Client: My target is a rhodanese-related sulfurtransferase from Bacteroidota: MKEIDSSSNECIQVEVVKQALQQNEKIQIIDVRSKEEFVNNHIPEAINITLAEIENQIHQIKKDCKIITACGKGGGRSMDGAKLLKERGYNANWLCGGTNEWLNLK

The starting nanobody is: QWQLVESGGGLVQAGGSLRLSCTASGFDVSDVETGWYRQTAGNEREWVAFIDDDGDTMYADSVKGRFTISRDNAKNTVYLQMNSLKPEDTAVYYCAADDSDGNRGHRYWGQGTPVTVSS

Here is the predicted structure of the unmutated complex.
């Protein structure tokens, strides 16, 4: 398979993830943005592993968790991050609306 | 229809520079996230650089410090300035734009522009 049809790669809604965290489900949120962006604002529960660092830092990512990748608005870097992690055997999806929607930023 | 056209590829000596262009039609590059990818024969496309709608950028470790992504909204064009080129940068370079409206994450690709870096 040479090209992935991204039109079928659905994201996970913020409200679904928030509810799962309240229920103590095993979720790991990974903010794939730069450290500078992360320091400026971020989802409190998230850890920062930039898209470029995922392979080098993969030991920090838990295979027994649902992995949620997040960037600013969703798509883009978070979709690339989720794709990479899926290829490595992780249960990963990207966050609809990204960090901005989680934090209610307009 | 969304369309992306890459240009500016060619043959260059190691240590040289090249600027790639990606011109969009059907949408404004300032409204979306755009990235550059590259592909060698027999391998999957590798992410190279990214620019979001706010103008924030990110680079793969292999190109950081050598490549610069930028955008000219008036020309509806995204650029990749490639400096200090190495033979291992030889690839077909693609730009892509991500449409995240509707929460489905659809990605549009250009046709690619080949770059050859000779020793």
């Amino acid at each position: 398979m040479k090209e992935i049809d991204s039109s079928s790669n659905e994201c996970i809604q913020v409200e679904v993830v928030k509810q799962a965290l309240q229920q103590n489900e095993k979720i790991q949120i990974i903010d794939v943005r730069s450290k500078e962006e992360f320091v400026n604002n971020h989802i409190p529960e998230a850890i920062n592993i930039t898209l470029a660092e995922i392979e080098n830092q993969i030991h920090q990512i838990k295979k027994d968790c649902k992995i949620i990748t997040a960037c600013g608005k969703g798509g883009g870097r978070s979709m690339d991050g989720a794709k990479l992690l899926k290829e490595r055997g992780y249960n990963a999806n990207w966050l609809c609306g990204g960090t901005n929607e989680w934090l209610n930023l307009k | 229809q969304w369309q992306l056209v890459e240009s500016g590829g060619g043959l260059v000596q190691a240590g040289g520079s090249l600027r790639l262009s990606c011109t969009a039609s059907g949408f404004d590059v300032s409204d979306v996230e755009t990235g550059w990818y590259r592909q060698t024969a027999g391998n999957e496309r590798e992410w190279v650089a990214f620019i979001d709608d706010d103008g924030d950028t990110m680079y793969a470790d292999s190109v950081k410090g050598r490549f610069t992504i930028s955008r000219d909204n008036a020309k509806n064009t995204v650029y990749l300035q490639m400096n200090s080129l190495k033979p291992e940068d030889t690839a077909v370079y693609y730009c892509a734009a991500d449409d995240s409206d509707g929460n489905r994450g659809h990605r549009y690709w250009g046709q690619g522009t080949p770059v050859t870096v000779s020793s």

How does it sit?

Consultant: Numbering each chain sequentially, CDR2 residues Phe50, Asp52 and Met58 surround target Arg77. Framework Tyr37 and CDR3 Arg107 engage target Asp80, while binder Asp98 lies against the target's glycine-rich loop, Lys73 to Gly76. All structures and binding effects here come from calculation, not experiment. Each variant builds on the best design so far, the template.

Client: What about His106→Glu/Arg107→Gln? His106 grazes target Asp5 to Ser7; Arg107 touches Met79 and forms a salt bridge with Asp80.

Consultant: The pair underperforms in silico, with no reliable pose. Losing positive charge near target aspartates may hurt, but neither edit is isolated.

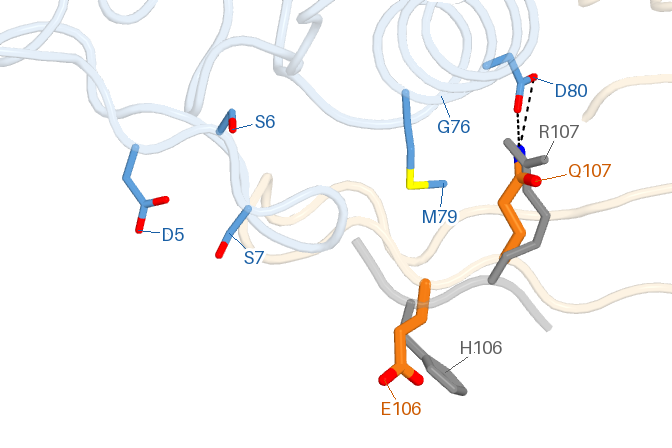
His106→Glu/Arg107→Gln near target Asp5, Met79 and Asp80, with old side chains gray, new ones orange and target residues blue. These views use one predicted model apiece and draw its polar contacts as dashes; the text goes by what most predictions agree on, which may be fewer bonds.

Client: And Gly105→Tyr/Arg107→Gln? Gly105 brushes target Ser6, Ser7, Met79 and Trp94.

Consultant: The calculation disfavors it and cannot place the binder confidently. Tyrosine may be too bulky for the glycine's spot.

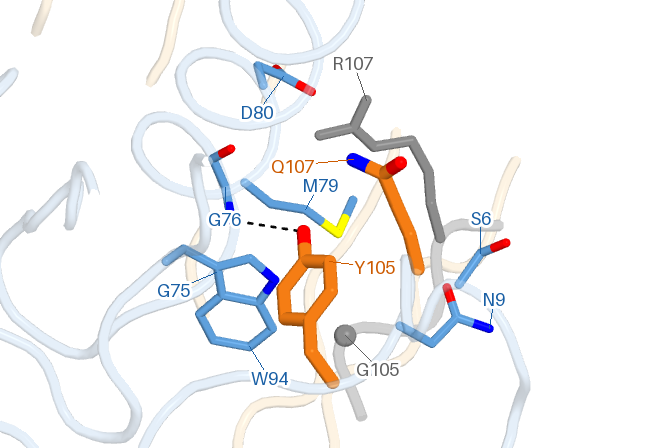
Gly105→Tyr/Arg107→Gln beside target Met79, Asp80 and Trp94.

Client: What does Asp98→Phe do, against target Gly76?

Consultant: The modelled interface improves, making this the template. Phe98 meets target Gly74, Gly75, Met79 and Trp94, an uncharged patch that probably suits a ring better than a carboxylate. Binder Glu33 also gains a salt bridge to target Arg77.

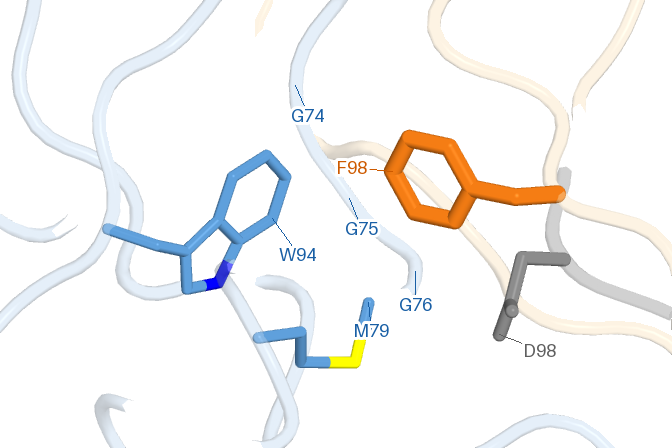
Asp98→Phe with target Gly74 to Gly76, Met79 and Trp94.

Client: Binder Phe50 rests on target Leu51 and Arg77. How does Phe50→Tyr fare?

Consultant: It is predicted to boost binding greatly and is carried forward. The ring keeps both contacts and adds target Gly76, while a new hydrogen bond to Asp80 likely explains much of the gain. Binder Glu33 now bonds to the target's Arg77 backbone too.

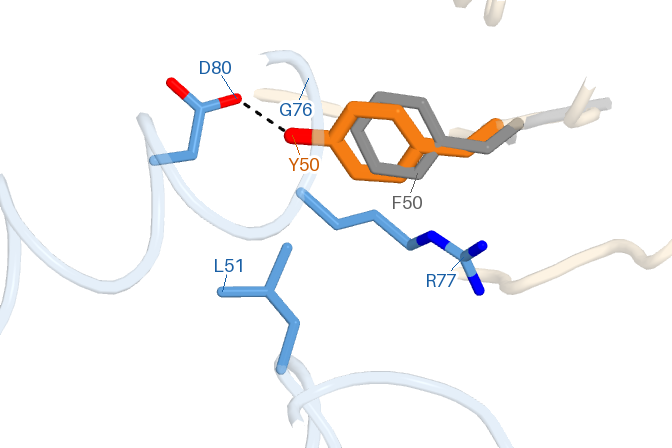
Phe50→Tyr among target Leu51, Gly76, Arg77 and Asp80.

Client: Then Glu33→Gln/Met58→Tyr? Glu33 holds target Gly76 and Arg77; Met58 touches Arg33, Thr50, Leu51 and Arg77.

Consultant: This underperforms badly in silico, without a dependable pose. Glutamine cannot form the salt bridge, though either edit could be responsible.

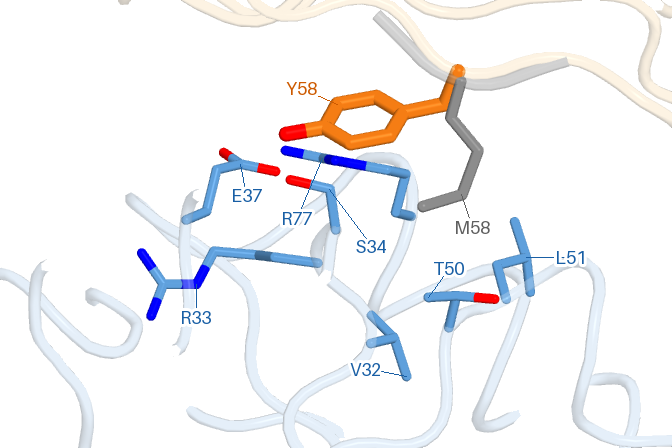
Met58→Tyr, laid onto the template's pose, near target Arg33, Thr50 and Arg77.

Client: Consider Asp52→Gly/Phe98→Tyr/Arg104→Lys. In the template, Asp52 pairs with target Arg77, Phe98 touches Gly76, and Arg104 pairs with Glu10.

Consultant: The modelled interface deteriorates sharply. Tyr98 still touches target Gly76, but Gly52 has no stable partner and Lys104 only skims Cys11 and Trp94. The lost salt bridges are plausible causes.

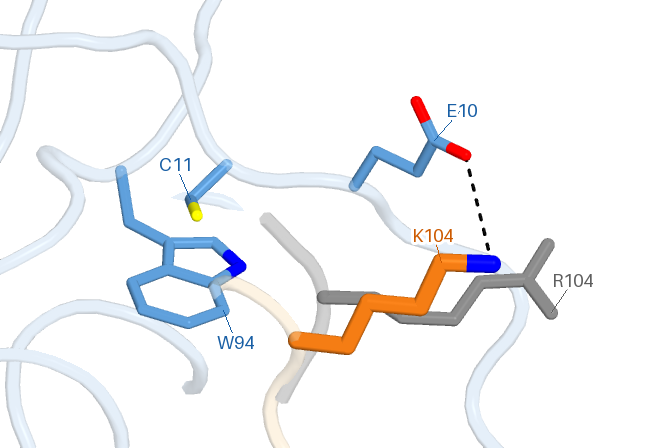
Arg104→Lys near target Glu10, Cys11 and Trp94.

Client: How about Asp56→Arg/Phe98→Thr/Ser100→Leu? Besides Phe98 on target Gly76, Asp56 sits against Glu37 and Ser100 hydrogen-bonds to the Lys73 backbone.

Consultant: It is predicted to diminish binding. Arg56 touches target Glu37 without a salt bridge, Thr98 meets Gly75 and Gly76, and Leu100 loses the hydrogen bond. That loss, or the missing ring, may outweigh any relief of charge repulsion.

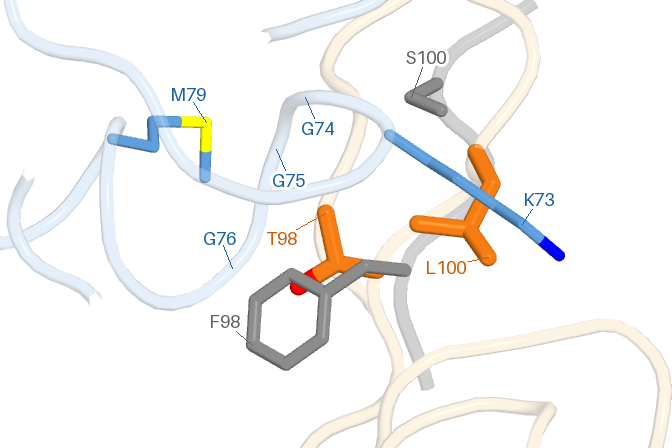
Phe98→Thr/Ser100→Leu along target Lys73 to Gly76.

Client: And Glu33→Tyr alone, where the glutamate grips target Arg77?

Consultant: It is strongly disfavored by the calculation, and no convincing pose emerges. Presumably a bulky, neutral ring cannot replace a carboxylate that engages both the arginine's charge and its backbone.

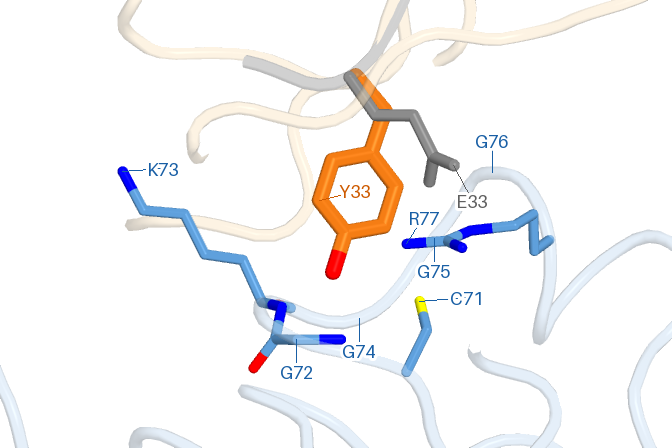
Glu33→Tyr, laid onto the template's pose, beside target Cys71 to Arg77.

Client: What of Tyr50→Phe/Met58→Leu? Tyr50 bonds to target Asp80, and Met58 reaches from Arg77 to Arg33 and Thr50.

Consultant: That variant underperforms in silico. The bond to target Asp80 disappears, and Leu58 retains only Leu51 and Arg77. This fits the hydroxyl's earlier benefit, though leucine's share is unclear.

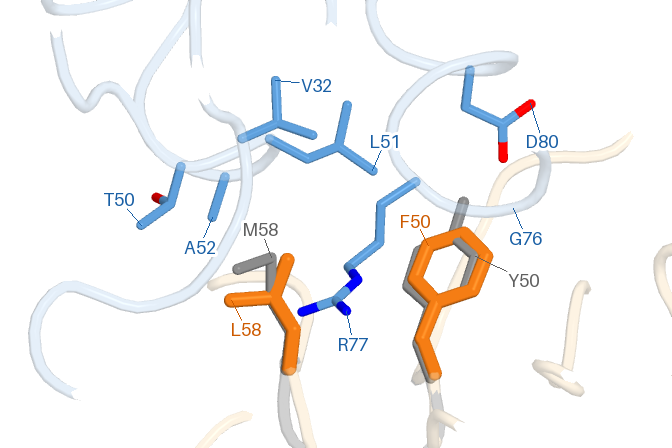
Tyr50→Phe/Met58→Leu with target Thr50, Leu51, Arg77 and Asp80.

Client: Take Asp31→Lys/Glu33→Asp/Phe98→Tyr. Asp31's backbone bonds to target Lys73, while the others cover Gly76 and Arg77.

Consultant: The calculation heavily disfavors it, leaving the pose uncertain. Asp33 may fall short of target Arg77, and Lys31 may repel Lys73, but these effects cannot be separated.

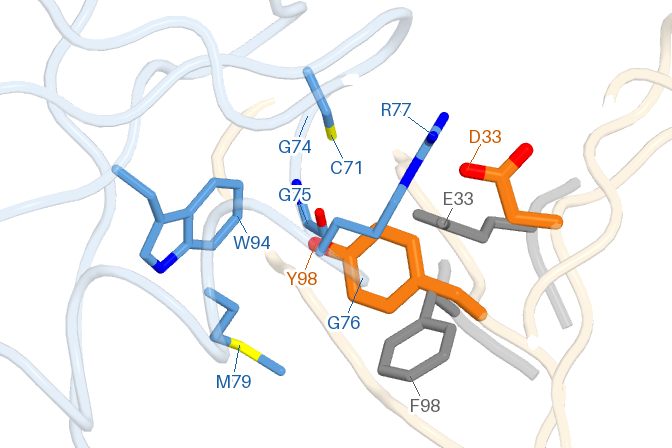
Glu33→Asp/Phe98→Tyr near target Gly76, Arg77 and Trp94.

Client: What happens with Met58→Tyr by itself, amid target Arg33, Thr50, Leu51 and Arg77?

Consultant: The modelled interface deteriorates markedly. Tyr58 keeps target Arg77 and hydrogen-bonds to Glu37 but leaves the others, and binder Glu33 loses its bond to the target backbone. The rigid ring apparently fits poorly where methionine can bend.

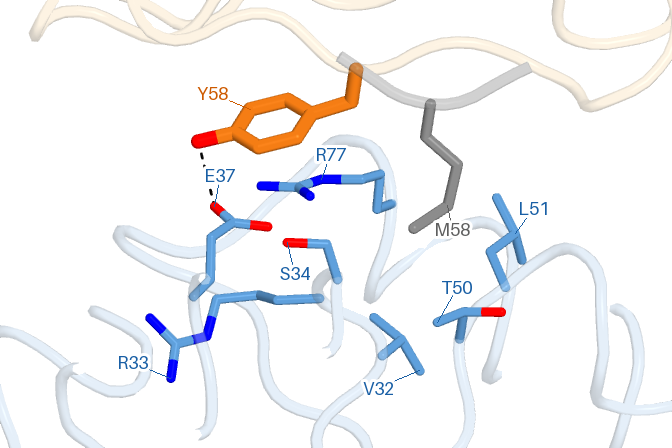
Met58→Tyr among target Arg33, Glu37, Thr50 and Arg77.

Client: And Gly105→Ala? The glycine now lightly contacts target Asp5, Met79 and Trp94.

Consultant: It is predicted to diminish binding. Ala105 presses on target Trp94, while binder Glu33 loses its bond to the Arg77 backbone. Even a methyl group may shift how the binder sits.

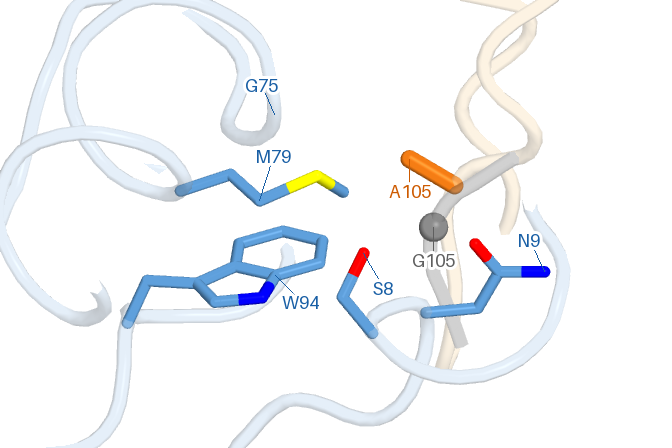
Gly105→Ala beside target Met79 and Trp94.

Client: What about Met58→Glu, given that the methionine touches target Arg33 and Arg77?

Consultant: It underperforms in silico. Glu58 forms a salt bridge with target Arg77 but gives up methionine's packing, which seems to be worth more.

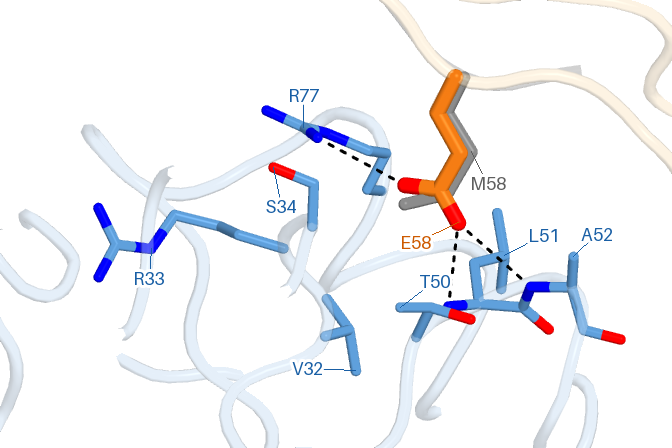
Met58→Glu near target Arg33, Thr50, Leu51 and Arg77.

Client: How does Asp31→Glu/Asp56→Asn compare? Asp31 has its backbone bond to target Lys73, and Asp56 faces Glu37.

Consultant: It is favored by the calculation and becomes the template. Glu31 keeps the backbone bond, while Asn56 hydrogen-bonds to target Glu37. Replacing repulsion with a hydrogen bond is the likelier explanation, although the edits come together.

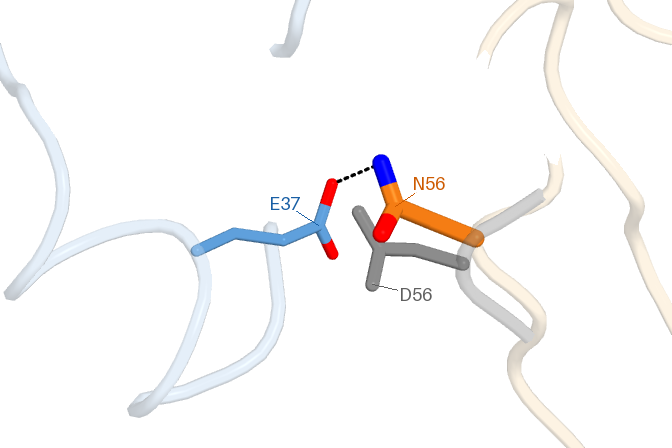
Asp56→Asn next to target Glu37.

Client: And Ser100→Trp/Arg107→Ser/Tyr108→Arg? Here Ser100 grazes target Lys73 and Gly74, Arg107 pairs with Asp5 and Asp80, and Tyr108 brushes Glu3.

Consultant: This outperforms the template in silico and replaces it. Trp100 bonds to the target's Lys73 backbone and covers Gly74, Trp94, Cys96 and Gly97. The binder backbone at Gly102 and Asn103 gains bonds to target Gln13 and Cys11. Ser107 merely skims target Ile4, and Arg108 has no lasting contact. The new packing and bonds may offset the lost salt bridges, but no edit earns sole credit.

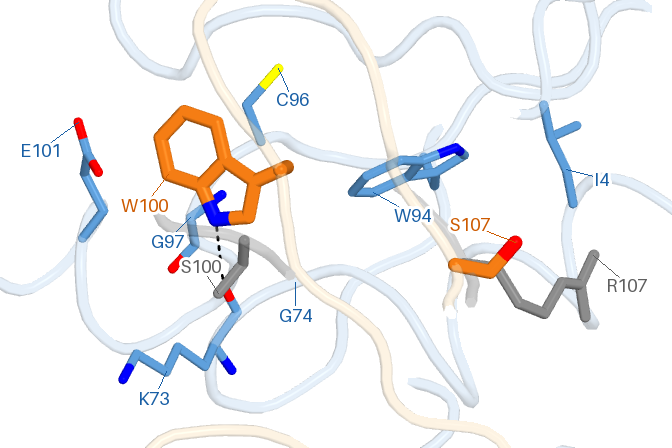
Ser100→Trp/Arg107→Ser with target Ile4, Lys73, Trp94 and Cys96.

Client: Binder Met58 now lies against target Arg33, Ser34, Thr50 and Arg77. What does Met58→Phe do?

Consultant: It is predicted to diminish binding severely. Phe58 touches only target Glu37, and binder Glu31 and Asn56 lose their hydrogen bonds. As with tyrosine, the ring's shape is the probable trouble.

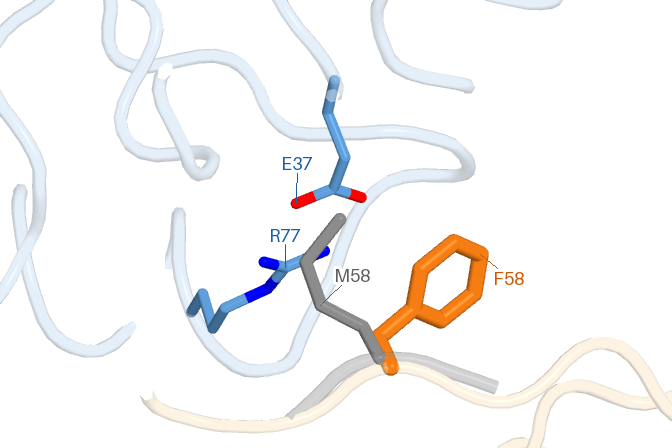
Met58→Phe near target Glu37 and Arg77, with the template laid onto the new pose.

Client: And Glu31→Asp, at the backbone contact with target Lys73?

Consultant: The modelled interface is essentially unchanged, so the template stays. The bond persists, as expected of a backbone contact, which points to Asn56 as the source of the earlier gain.

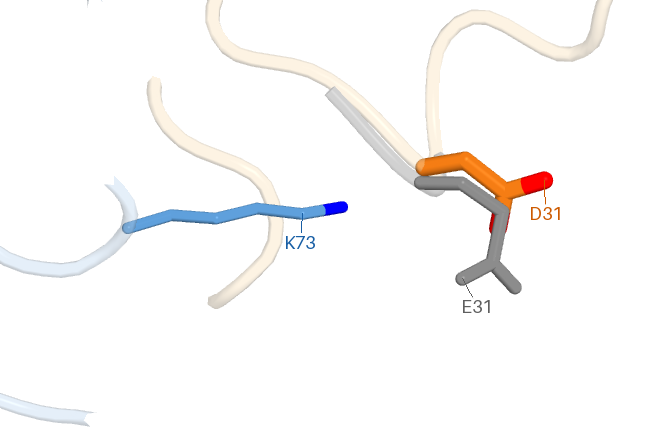
Glu31→Asp beside target Lys73.

Client: Which design ranks highest overall?

Consultant: The one carrying Asp31→Glu/Phe50→Tyr/Asp56→Asn/Asp98→Phe/Ser100→Trp/Arg107→Ser/Tyr108→Arg. It far outperforms the start in silico, with a confidently predicted interface.

Its sequence is: QWQLVESGGGLVQAGGSLRLSCTASGFDVSEVETGWYRQTAGNEREWVAYIDDDGNTMYADSVKGRFTISRDNAKNTVYLQMNSLKPEDTAVYYCAAFDWDGNRGHSRWGQGTPVTVSS

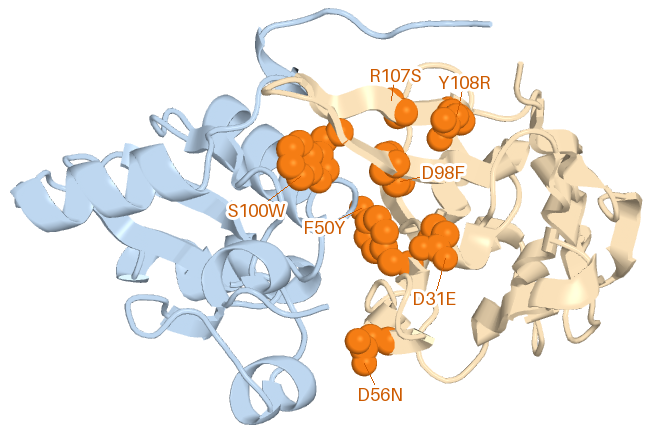
The final complex, with the target pale blue, the binder pale orange and side chains that differ from the start as orange spheres.

Client: So what does this target want from a binder?

Consultant: The predictions favor surrounding target Arg77 with acidic Glu33 and Asp52, flexible Met58, and Tyr50, whose hydroxyl joins binder Tyr37 in bonding to target Asp80. Opposite target Glu37, they prefer a neutral hydrogen-bond donor, Asn56. Along the glycine-rich loop they favor aromatic Phe98 and probably Trp100, in whose company binder Arg107 is dispensable. Binder position 31 accepts either acid.

On the binder, they argue against rings or glutamate at 58, replacing Glu33, and enlarging Gly105. At 58 especially, a new polar bond is not predicted to repay the loss of well-fitted packing.